# Shaping an antibody interface for a nucleotidyltransferase domain

The target was a polymerase beta nucleotidyltransferase domain-containing protein from Lentisphaerae bacterium RIFOXYB12_FULL_65_16. Its site combined hydrophobic and charged residues on helices, acidic residues on strands, and the neighbouring loops.

Target sequence: MAVSETAIAKSVEILRRCGATRVVLFGSARTDPRQARDLDLACAGLSPRAFLQTVGQLLDEVEVKVDLIDLSAPTPFSRFIEETGTVIYEQRNAPPRN

Starting antibody Fv: VH: EVQLQQSGPELVKPGASVKVSCKASGYTFTDYIMYWVKQNHGESLEWIAYILPLRGRKFYNQKFQGKATVTLDKSSSTAFMHLNSLTSEDSAVYYCARFNKYFDFWGQGTLVTVSA VL: QAVVTQESALTTSPGETVTLTCRSSTGAVLGLRLANWVQEKPDHLFSGLIGVNSRRAPGVPARFSGSLTGDKAVLTITGAQTEDEAIYFCALNEDPHWVFGGGTKLTVL

Here is the predicted structure of the unmutated complex.
Amino acid sequence: MAVSETAIAKSVEILRRCGATRVVLFGSARTDPRQARDLDLACAGLSPRAFLQTVGQLLDEVEVKVDLIDLSAPTPFSRFIEETGTVIYEQRNAPPRN
Amino acid sequence: EVQLQQSGPELVKPGASVKVSCKASGYTFTDYIMYWVKQNHGESLEWIAYILPLRGRKFYNQKFQGKATVTLDKSSSTAFMHLNSLTSEDSAVYYCARFNKYFDFWGQGTLVTVSA
Amino acid sequence: QAVVTQESALTTSPGETVTLTCRSSTGAVLGLRLANWVQEKPDHLFSGLIGVNSRRAPGVPARFSGSLTGDKAVLTITGAQTEDEAIYFCALNEDPHWVFGGGTKLTVL
């Protein structure tokens, strides 16, 4: 099941609505969208509680599987995503990147 | 087909250095983090260092700072780990592994034996 | 310093469902820990099974599944096969670094 532009747009809208200050697209949906089966997104600006609630909303409202990664802490994976991913939403006053 | 091919086993004396190589093939080298991992005598695994291959940023486990130095050569898709001032406590199998969501492919391991 | 704990050994039989667990000394294993599962077969043959808590790596048989249950990460092998005899490591993102568990030796008799 390919990841559509509509699924990406809806995911970003949910994330923005939940308070995310930046959304980054990574993984196969970024590099090979016609073959991607999962939507890999990362976000900044959510508390741990808000993050988990957002995962639940994505599961309920988006028809493709969304893997959401938290960029709040400078972990190996978050650093990698910041270097290689594509920012697809960023709030004007977003916190500094890791 | 994805493959991480490591250099062969090393038998060395205390105080020596070794350089382990890990040649990647079958994928876009810069799409994955490269890890180095130590396994003592078939026991638990411990990360040594990782490299973000796009810009070459390197990060070390504090336990291995001063012991290990990692580098990469993007043109040959090869990662390297240099271990210096070897002691018997450094005798282990050392692995390279790639990471992006999963630690899915690992090298075959390089046995380093430090013996008087 | 975080400690990741797994069963040291488990025994199962072909066709049985077996569950391996992975716990953290720092608290419940929630989704932010990004649980990974890695298989070591004889002669140091490592391969990844699961990442991001529940996602199978490409090519991994469907009998392997990952989940977060209660306060731990869980690897379930549904219908174990003799070739599943191996050591299974979990890794948790214990902010800011991965910590590996001690491994579970699974015997399939």
């Amino acid at each position: 099941m390919a990841v559509s532009e509509t699924a990406i747009a809806k995911s970003v809208e949910i994330l923005r609505r939940c308070g995310a200050t930046r959304v980054v697209l990574f993984g196969s949906a970024r590099t090979d969208p016609r073959q991607a089966r999962d939507l890999d997104l990362a976000c900044a600006g959510l508390s741990p509680r808000a993050f988990l609630q957002t995962v639940g909303q994505l599961l309920d409202e988006v028809e493709v599987k969304v893997d959401l990664i938290d960029l709040s802490a400078p972990t190996p994976f978050s650093r990698f995503i910041e270097e290689t991913g594509t920012v697809i939403y960023e709030q004007r006053n977003a916190p500094p990147r890791n | 087909e994805v493959q991480l091919q490591q250099s062969g086993p090393e038998l060395v004396k205390p105080g020596a250095s070794v350089k382990v190589s890990c040649k990647a093939s079958g994928y876009t080298f810069t799409d994955y983090i490269m890890y180095w991992v130590k396994q003592n005598h078939g026991e638990s695994l411990e990360w040594i260092a990782y490299i973000l291959p796009l810009r070459g940023r390197k990060f070390y486990n504090q336990k291995f700072q001063g012991k290990a130095t990692v580098t990469l050569d993007k043109s040959s898709s090869t990662a390297f780990m240099h271990l210096n001032s070897l002691t018997s406590e450094d005798s282990a199998v050392y692995y390279c592994a790639r990471f992006n969501k999963y630690f899915d492919f690992w090298g075959q391991g390089t046995l380093v034996t430090v013996s008087a | 310093q975080a400690v990741v704990t797994q069963e040291s050994a488990l025994t199962t039989s072909p066709g049985e469902t077996v569950t391996l667990t992975c716990r953290s000394s720092t608290g419940a294993v929630l989704g932010l820990r990004l649980a990974n599962w890695v298989q070591e077969k004889p002669d140091h043959l490592f391969s990844g099974l699961i990442g991001v808590n529940s996602r199978r790596a490409p090519g991994v048989p469907a009998r392997f599944s990952g989940s977060l249950t209660g306060d731990k990460a869980v690897l379930t092998i549904t219908g174990a096969q003799t070739e599943d005899e191996a050591i299974y490591f979990c890794a948790l993102n214990e902010d800011p670094h991965w910590v590996f568990g001690g491994g579970t030796k699974l015997t399939v008799l």

Binder residues carry a VH or VL label and are numbered sequentially along each chain, rather than by an antibody scheme. All structures and binding changes were computed, and none was checked by experiment.

## The charged edges and the helix beside CDR-H2

The first design combined VH F59Q and VL R55H. VH F59 had rested against target R79, while VL R55 had touched target K65 and formed a salt bridge with D67. Computed binding fell sharply relative to the start. No reliable pose emerged, so the loss of aromatic packing and an ion pair was only a possible explanation.

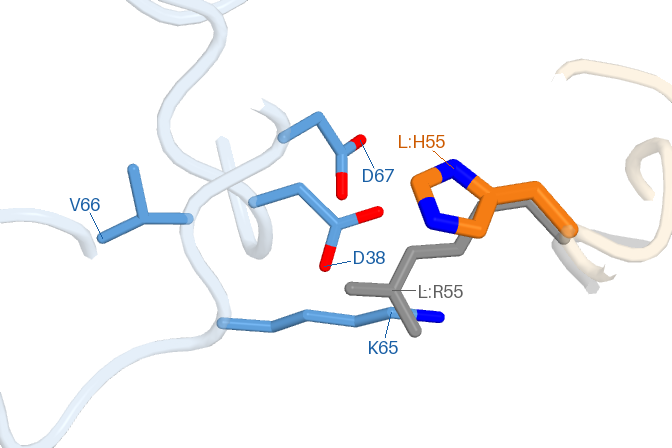
VL R55H near target K65 and D67, with the old side chain gray, the new one orange and target residues blue. Each close-up shows one of several predicted models, with close polar atoms joined by dashes; only those that persist from model to model count as bonds in the text.

Next came VH F59V and VL V52I, replacing residues that touched target R79 and D67, respectively. This design came out behind the start in the prediction. VL I52 added a contact with target I69, but VH V59 had no lasting contact, and VH R57 lost its salt bridge to target E83. Valine may have been too short to replace the ring.

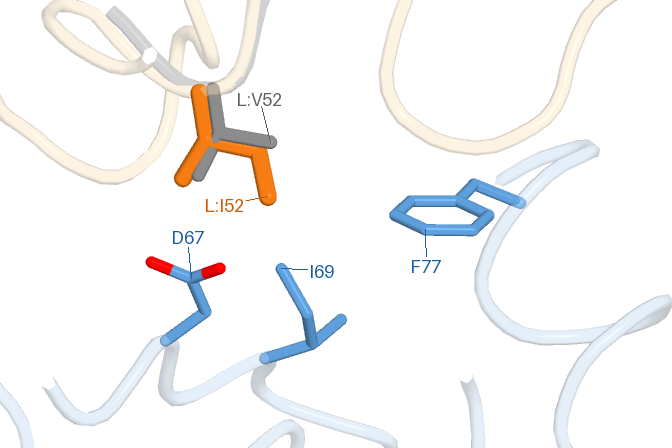
VL V52I beside target D67, I69 and F77.

VH I33T and VH L52F changed two residues along one target helix, the first against P76 and F80, the second against R79, F80 and E83. The pair was predicted to bind much worse, leaving the start as the running best. The complex could not be modelled confidently; added polarity or bulk may have spoiled the fit.

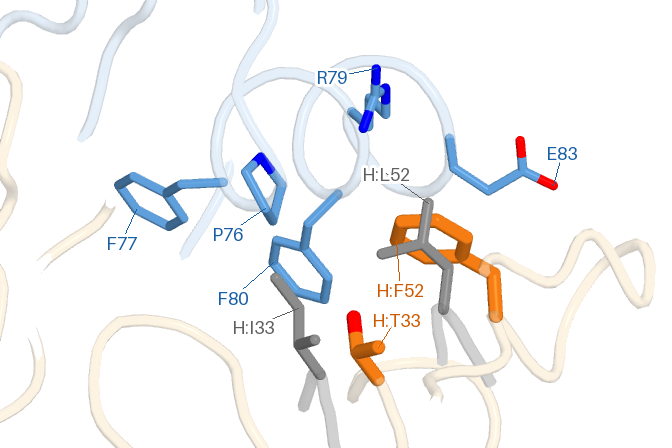
VH I33T and VH L52F around target P76, R79, F80 and E83.

## CDR-L1 and the aromatic patch

VL V29D and VL G31I altered two CDR-L1 residues that had no consistent contact with the target. Computed binding went up, and both mutations entered the running best. VL I31 now lay against target L52, which VL D29 only grazed. The new hydrophobic contact was a plausible cause, although neither mutation was tested alone.

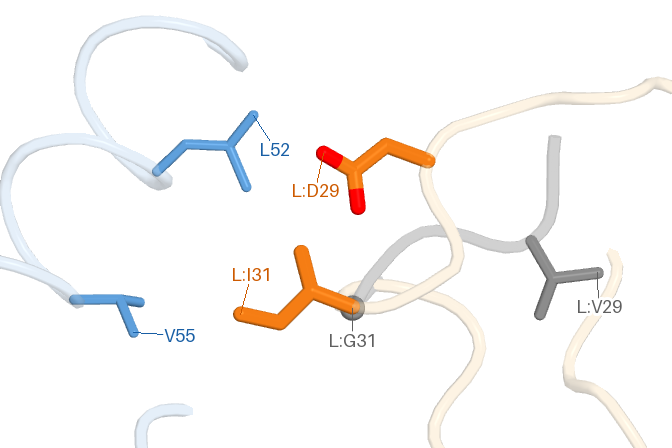
VL V29D and VL G31I near target L52 and V55.

On that background came VH N100F and VL N93Q. VH N100 had touched target F80, and VL N93 had brushed target T75 and P76. The design came out ahead in the prediction and became the running best. VH F100 reached from CDR-H3 across target F26, G27, F77 and F80, while VL Q93 hydrogen-bonded to target T75. A ring among three phenylalanines and a longer polar side chain could both have helped.

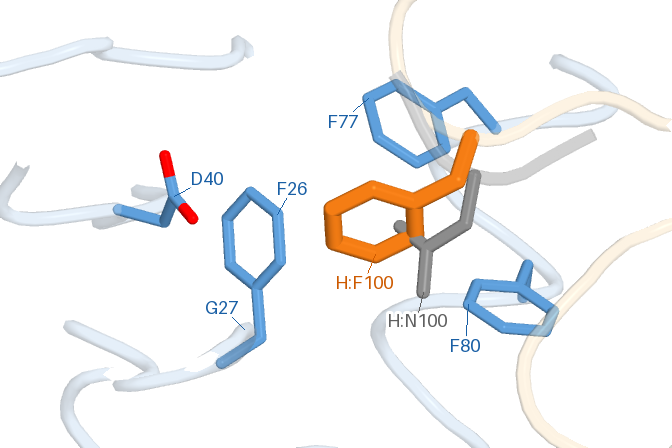
VH N100F among target F26, G27, F77 and F80.

## CDR-L3 and the target loop

VH Y32M replaced a residue that skimmed target F80, and VL Q93H replaced the hydrogen-bond partner of target T75. Computed binding dropped far below the running best. VH M32 stayed peripheral, and VL H93 touched target T75 and P76 without the hydrogen bond. Losing that bond, along with the contact between VL L34 and target I69, may have contributed.

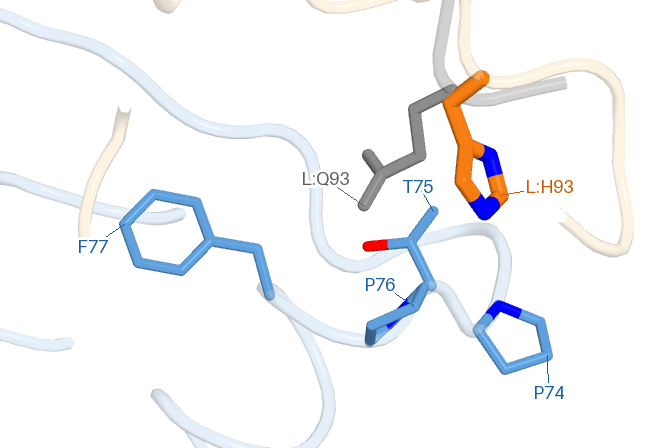
VL Q93H beside target T75, P76 and F77.

VL D95G and VL P96D changed residues with only glancing contacts, the first with target A73 and the second with P74, T75 and P76. Predicted binding was about the same, and the pair was not kept. VL D96 formed a salt bridge with target R79, perhaps offset by VH Y35 losing its packing against target P76.

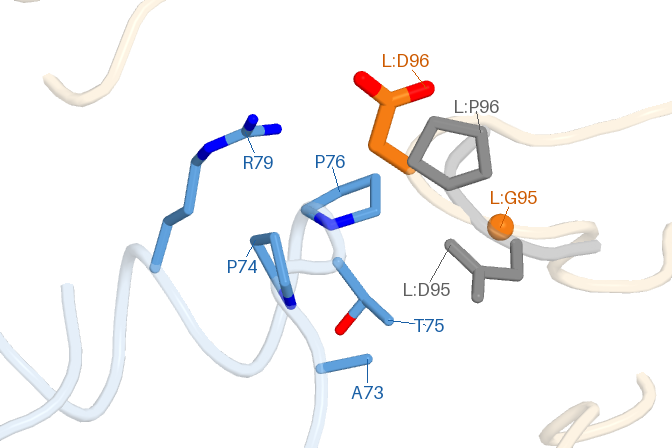
VL D95G and VL P96D near target A73, P76 and R79.

Another design joined VL D95G with VH R55K and VL A35T. VL D95 had grazed target A73, VH R55 had touched target E83, and VL A35 had no regular partner. Computed binding held level, so the running best stood. Lysine preserved the positive charge beside target E83. VL L34 traded target I69 for F77 and VL Q93 lost its hydrogen bond to target T75, changes that may have balanced out.

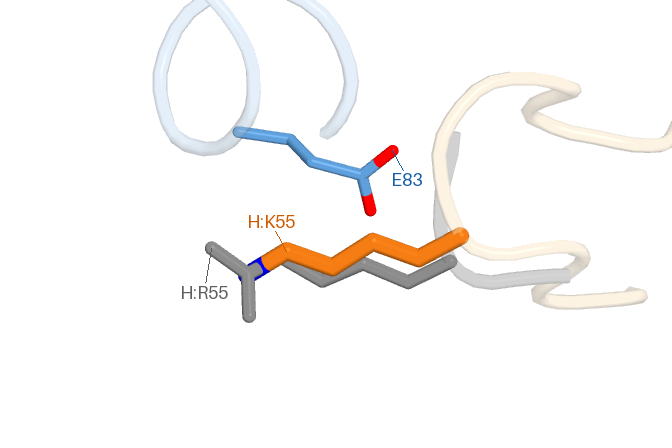
VH R55K next to target E83.

## The aromatic patch and its neighbouring helix

VH F100S removed the ring spanning target F26, G27, F77 and F80, while VL V52R replaced a residue lightly touching target D67 and I69. This design was predicted to bind far worse. VH S100 retained only target F80. VL R52 reached target F26 and F77 and formed salt bridges with D40 and D67, but VH K101 lost its target D67 bridge and F77 contact. The arginine may have competed with that lysine without making up for the ring.

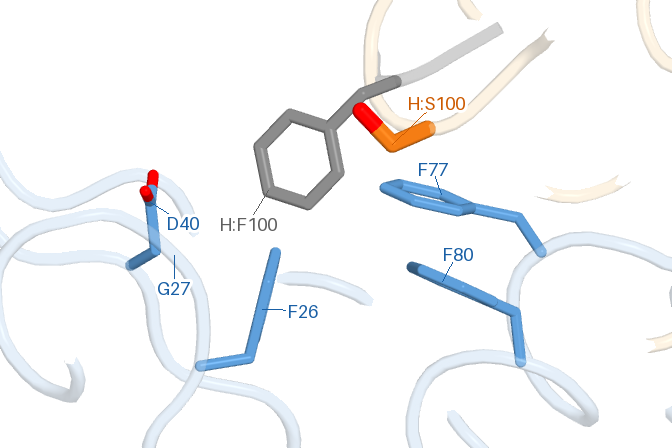
VH F100S amid target F26, G27, F77 and F80.

VH Y35F, L52V and F59L came together. The original residues had covered target P76, the R79/F80/E83 face, and R79, respectively. In the prediction, the design finished far behind. VH F35 kept target P76, but VH V52 held only target F80, VH L59 lost contact, and VH Y50 lost its hydrogen bond to target R79. Thinner coverage of that arginine probably mattered.

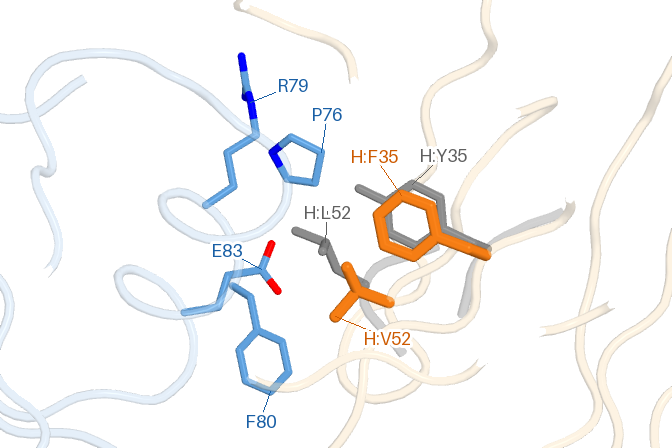
VH L52V and VH Y35F near target P76, R79, F80 and E83.

VH R55K and VL D95G then returned with VL W98E. VH R55 had rested on target E83, while VL D95 and VL W98 had just reached target A73 and P76. Computed binding rose, and all three joined the running best. VH K55 kept its contact, VL G95 and VL E98 remained marginal, and VL L34 gained target F77. Comparison with the design carrying VL A35T suggested that adding VL W98E, or retaining the alanine, made the difference. The contacts did not clearly explain why.

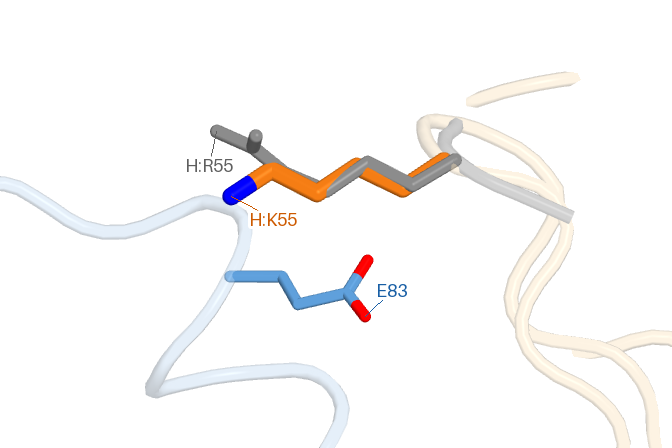
VH R55K alongside target E83.

## The strands and the hydrophobic surfaces around them

VH Y32D was paired with VL L34V. The tyrosine had grazed target F80, and the leucine had bridged target I69 and F77. Computed binding went down. VH D32 remained peripheral, while VL V34 held neither of the leucine's partners, suggesting that the extra reach had been useful.

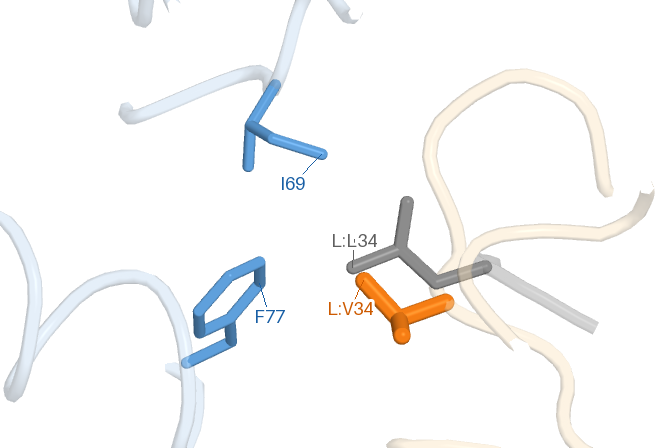
VL L34V near target I69 and F77.

The next design carried VH D31P, VH K101N and VL P96H. VH K101 had formed salt bridges with target D40 and D67 and touched F77. VH D31 had skimmed target F80, and VL P96 the target's P74 to P76 stretch and R79. Predicted binding was much worse, with no dependable pose. Removing the charge between two aspartates was a plausible cause, though either proline change could also have reshaped a loop.

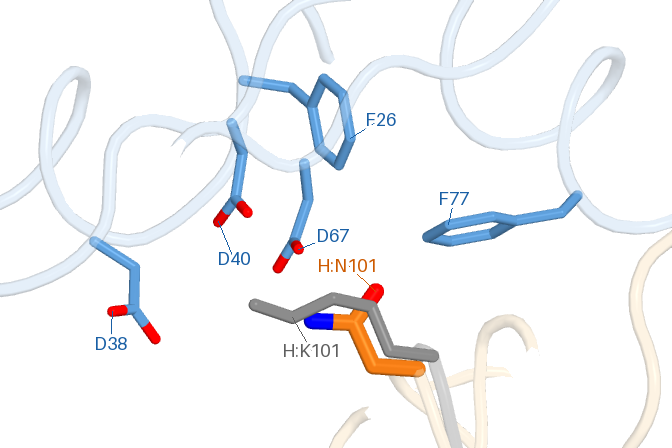
VH K101N laid onto the earlier design's pose, near target D40, D67 and F77.

VH Y32Q, VH F100G and VL V52I changed, respectively, a faint contact with target F80, the ring on the aromatic patch, and a faint contact with target I69. The design came out behind in the prediction. VH Q32 stayed marginal and VL I52 settled against target D67 and I69, but VH G100 merely brushed target F77. The missing ring likely outweighed the added packing.

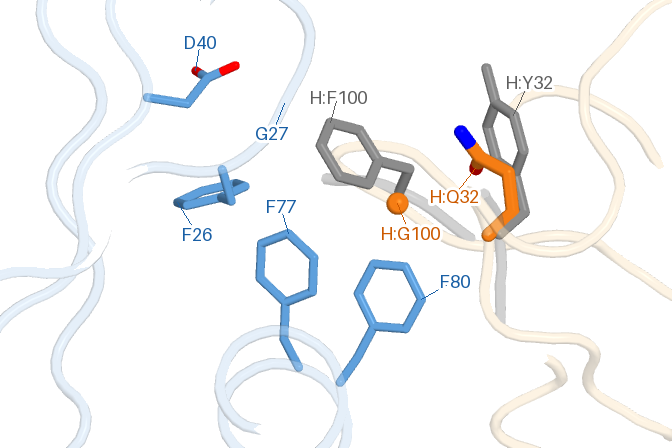
VH F100G and VH Y32Q around target F26, G27, F77 and F80.

VH Y32W accompanied VL L32P. VH Y32 had sat at the edge of target F80, whereas VL L32 had lain against target P48, F51 and D70. The pair was predicted to bind worse. Tryptophan added no firm contact, and proline lost all of the leucine's. VL D29 and VL L34 also lost contacts, hinting at a wider disturbance of CDR-L1.

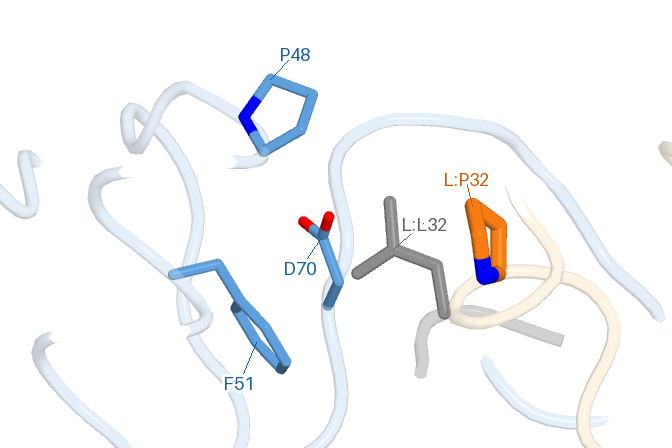
VL L32P beside target P48, F51 and D70.

VH F100L and VL V52N again changed the ring on the aromatic patch and the valine grazing target I69. Computed binding fell steeply. VH L100 kept target F77 and F80 but missed F26 and G27, and VL N52 made only light contacts. Hydrophobicity alone seemed insufficient at VH 100. However, the glycine design had suffered less, so the accompanying mutations probably mattered too.

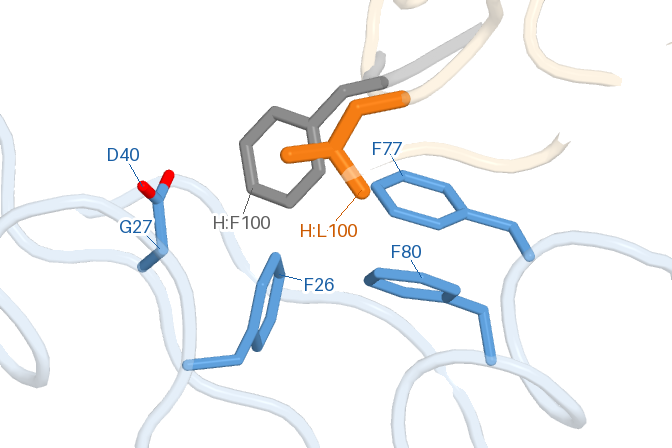
VH F100L among target F26, G27, F77 and F80.

## Around target P76 and R79

VH Y32F, VH Y35P and VL G95Q replaced residues lightly touching target F80, P76, and P74 to P76, respectively. The prediction put this design far behind the running best. VL Q95 gained target A73, but VH P35 lost contact, and hydrogen bonds from VH Y50 to target R79 and from VL Q93 to the target F77 backbone disappeared. Proline may have distorted the structure supporting them.

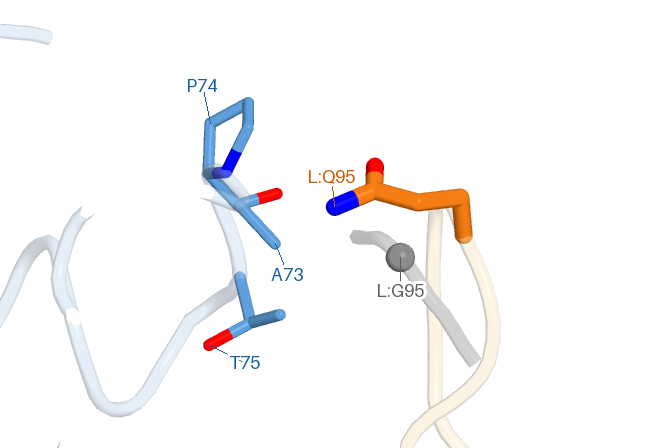
VL G95Q near target A73, P74 and T75.

VH F59R and VL L32Y replaced the ring against target R79 and the leucine against target P48, F51 and D70. Computed binding went down substantially. VL Y32 kept the same partners, but VH R59 placed a positive charge beside target R79. Repulsion may explain why VH Y50 lost its hydrogen bond there and VH R57 its salt bridge to target E83.

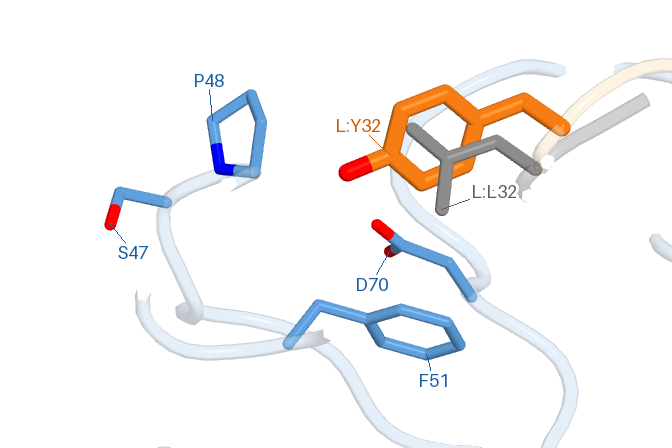
VL L32Y beside target P48, F51 and D70.

## The whole interface

The best design overall carried VH R55K and N100F with VL V29D, G31I, N93Q, D95G and W98E. It had a confidently modelled interface and was predicted to bind far better than the start.

Its sequence: VH: EVQLQQSGPELVKPGASVKVSCKASGYTFTDYIMYWVKQNHGESLEWIAYILPLKGRKFYNQKFQGKATVTLDKSSSTAFMHLNSLTSEDSAVYYCARFFKYFDFWGQGTLVTVSA VL: QAVVTQESALTTSPGETVTLTCRSSTGADLILRLANWVQEKPDHLFSGLIGVNSRRAPGVPARFSGSLTGDKAVLTITGAQTEDEAIYFCALQEGPHEVFGGGTKLTVL

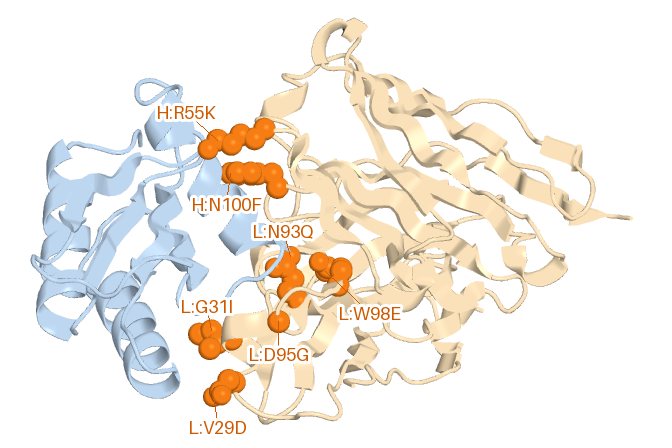
The final complex, with the target pale blue, the binder pale orange and side chains that differ from the start as orange spheres.

The predictions favored an aromatic ring at VH 100 against target F26, F77 and F80, next to a positive VH K101 pairing with target D40 and D67. Along the target's P76 to E83 helix, they favored hydrophobic VH I33, L52 and F59, a hydrogen bond from VH Y50 and a salt bridge from VH R57. In VL, the preferred pattern was nonpolar bulk at 31, 32 and 34, arginine at 55 beside target D67, and glutamine at 93 for hydrogen bonding.

Because mutations always came in groups, these preferences remained inferences. The predictions argued against replacing the rings at VH 59 and 100, shortening the contacting leucines, neutralizing VH K101, introducing prolines near the interface, or adding positive charge beside target R79.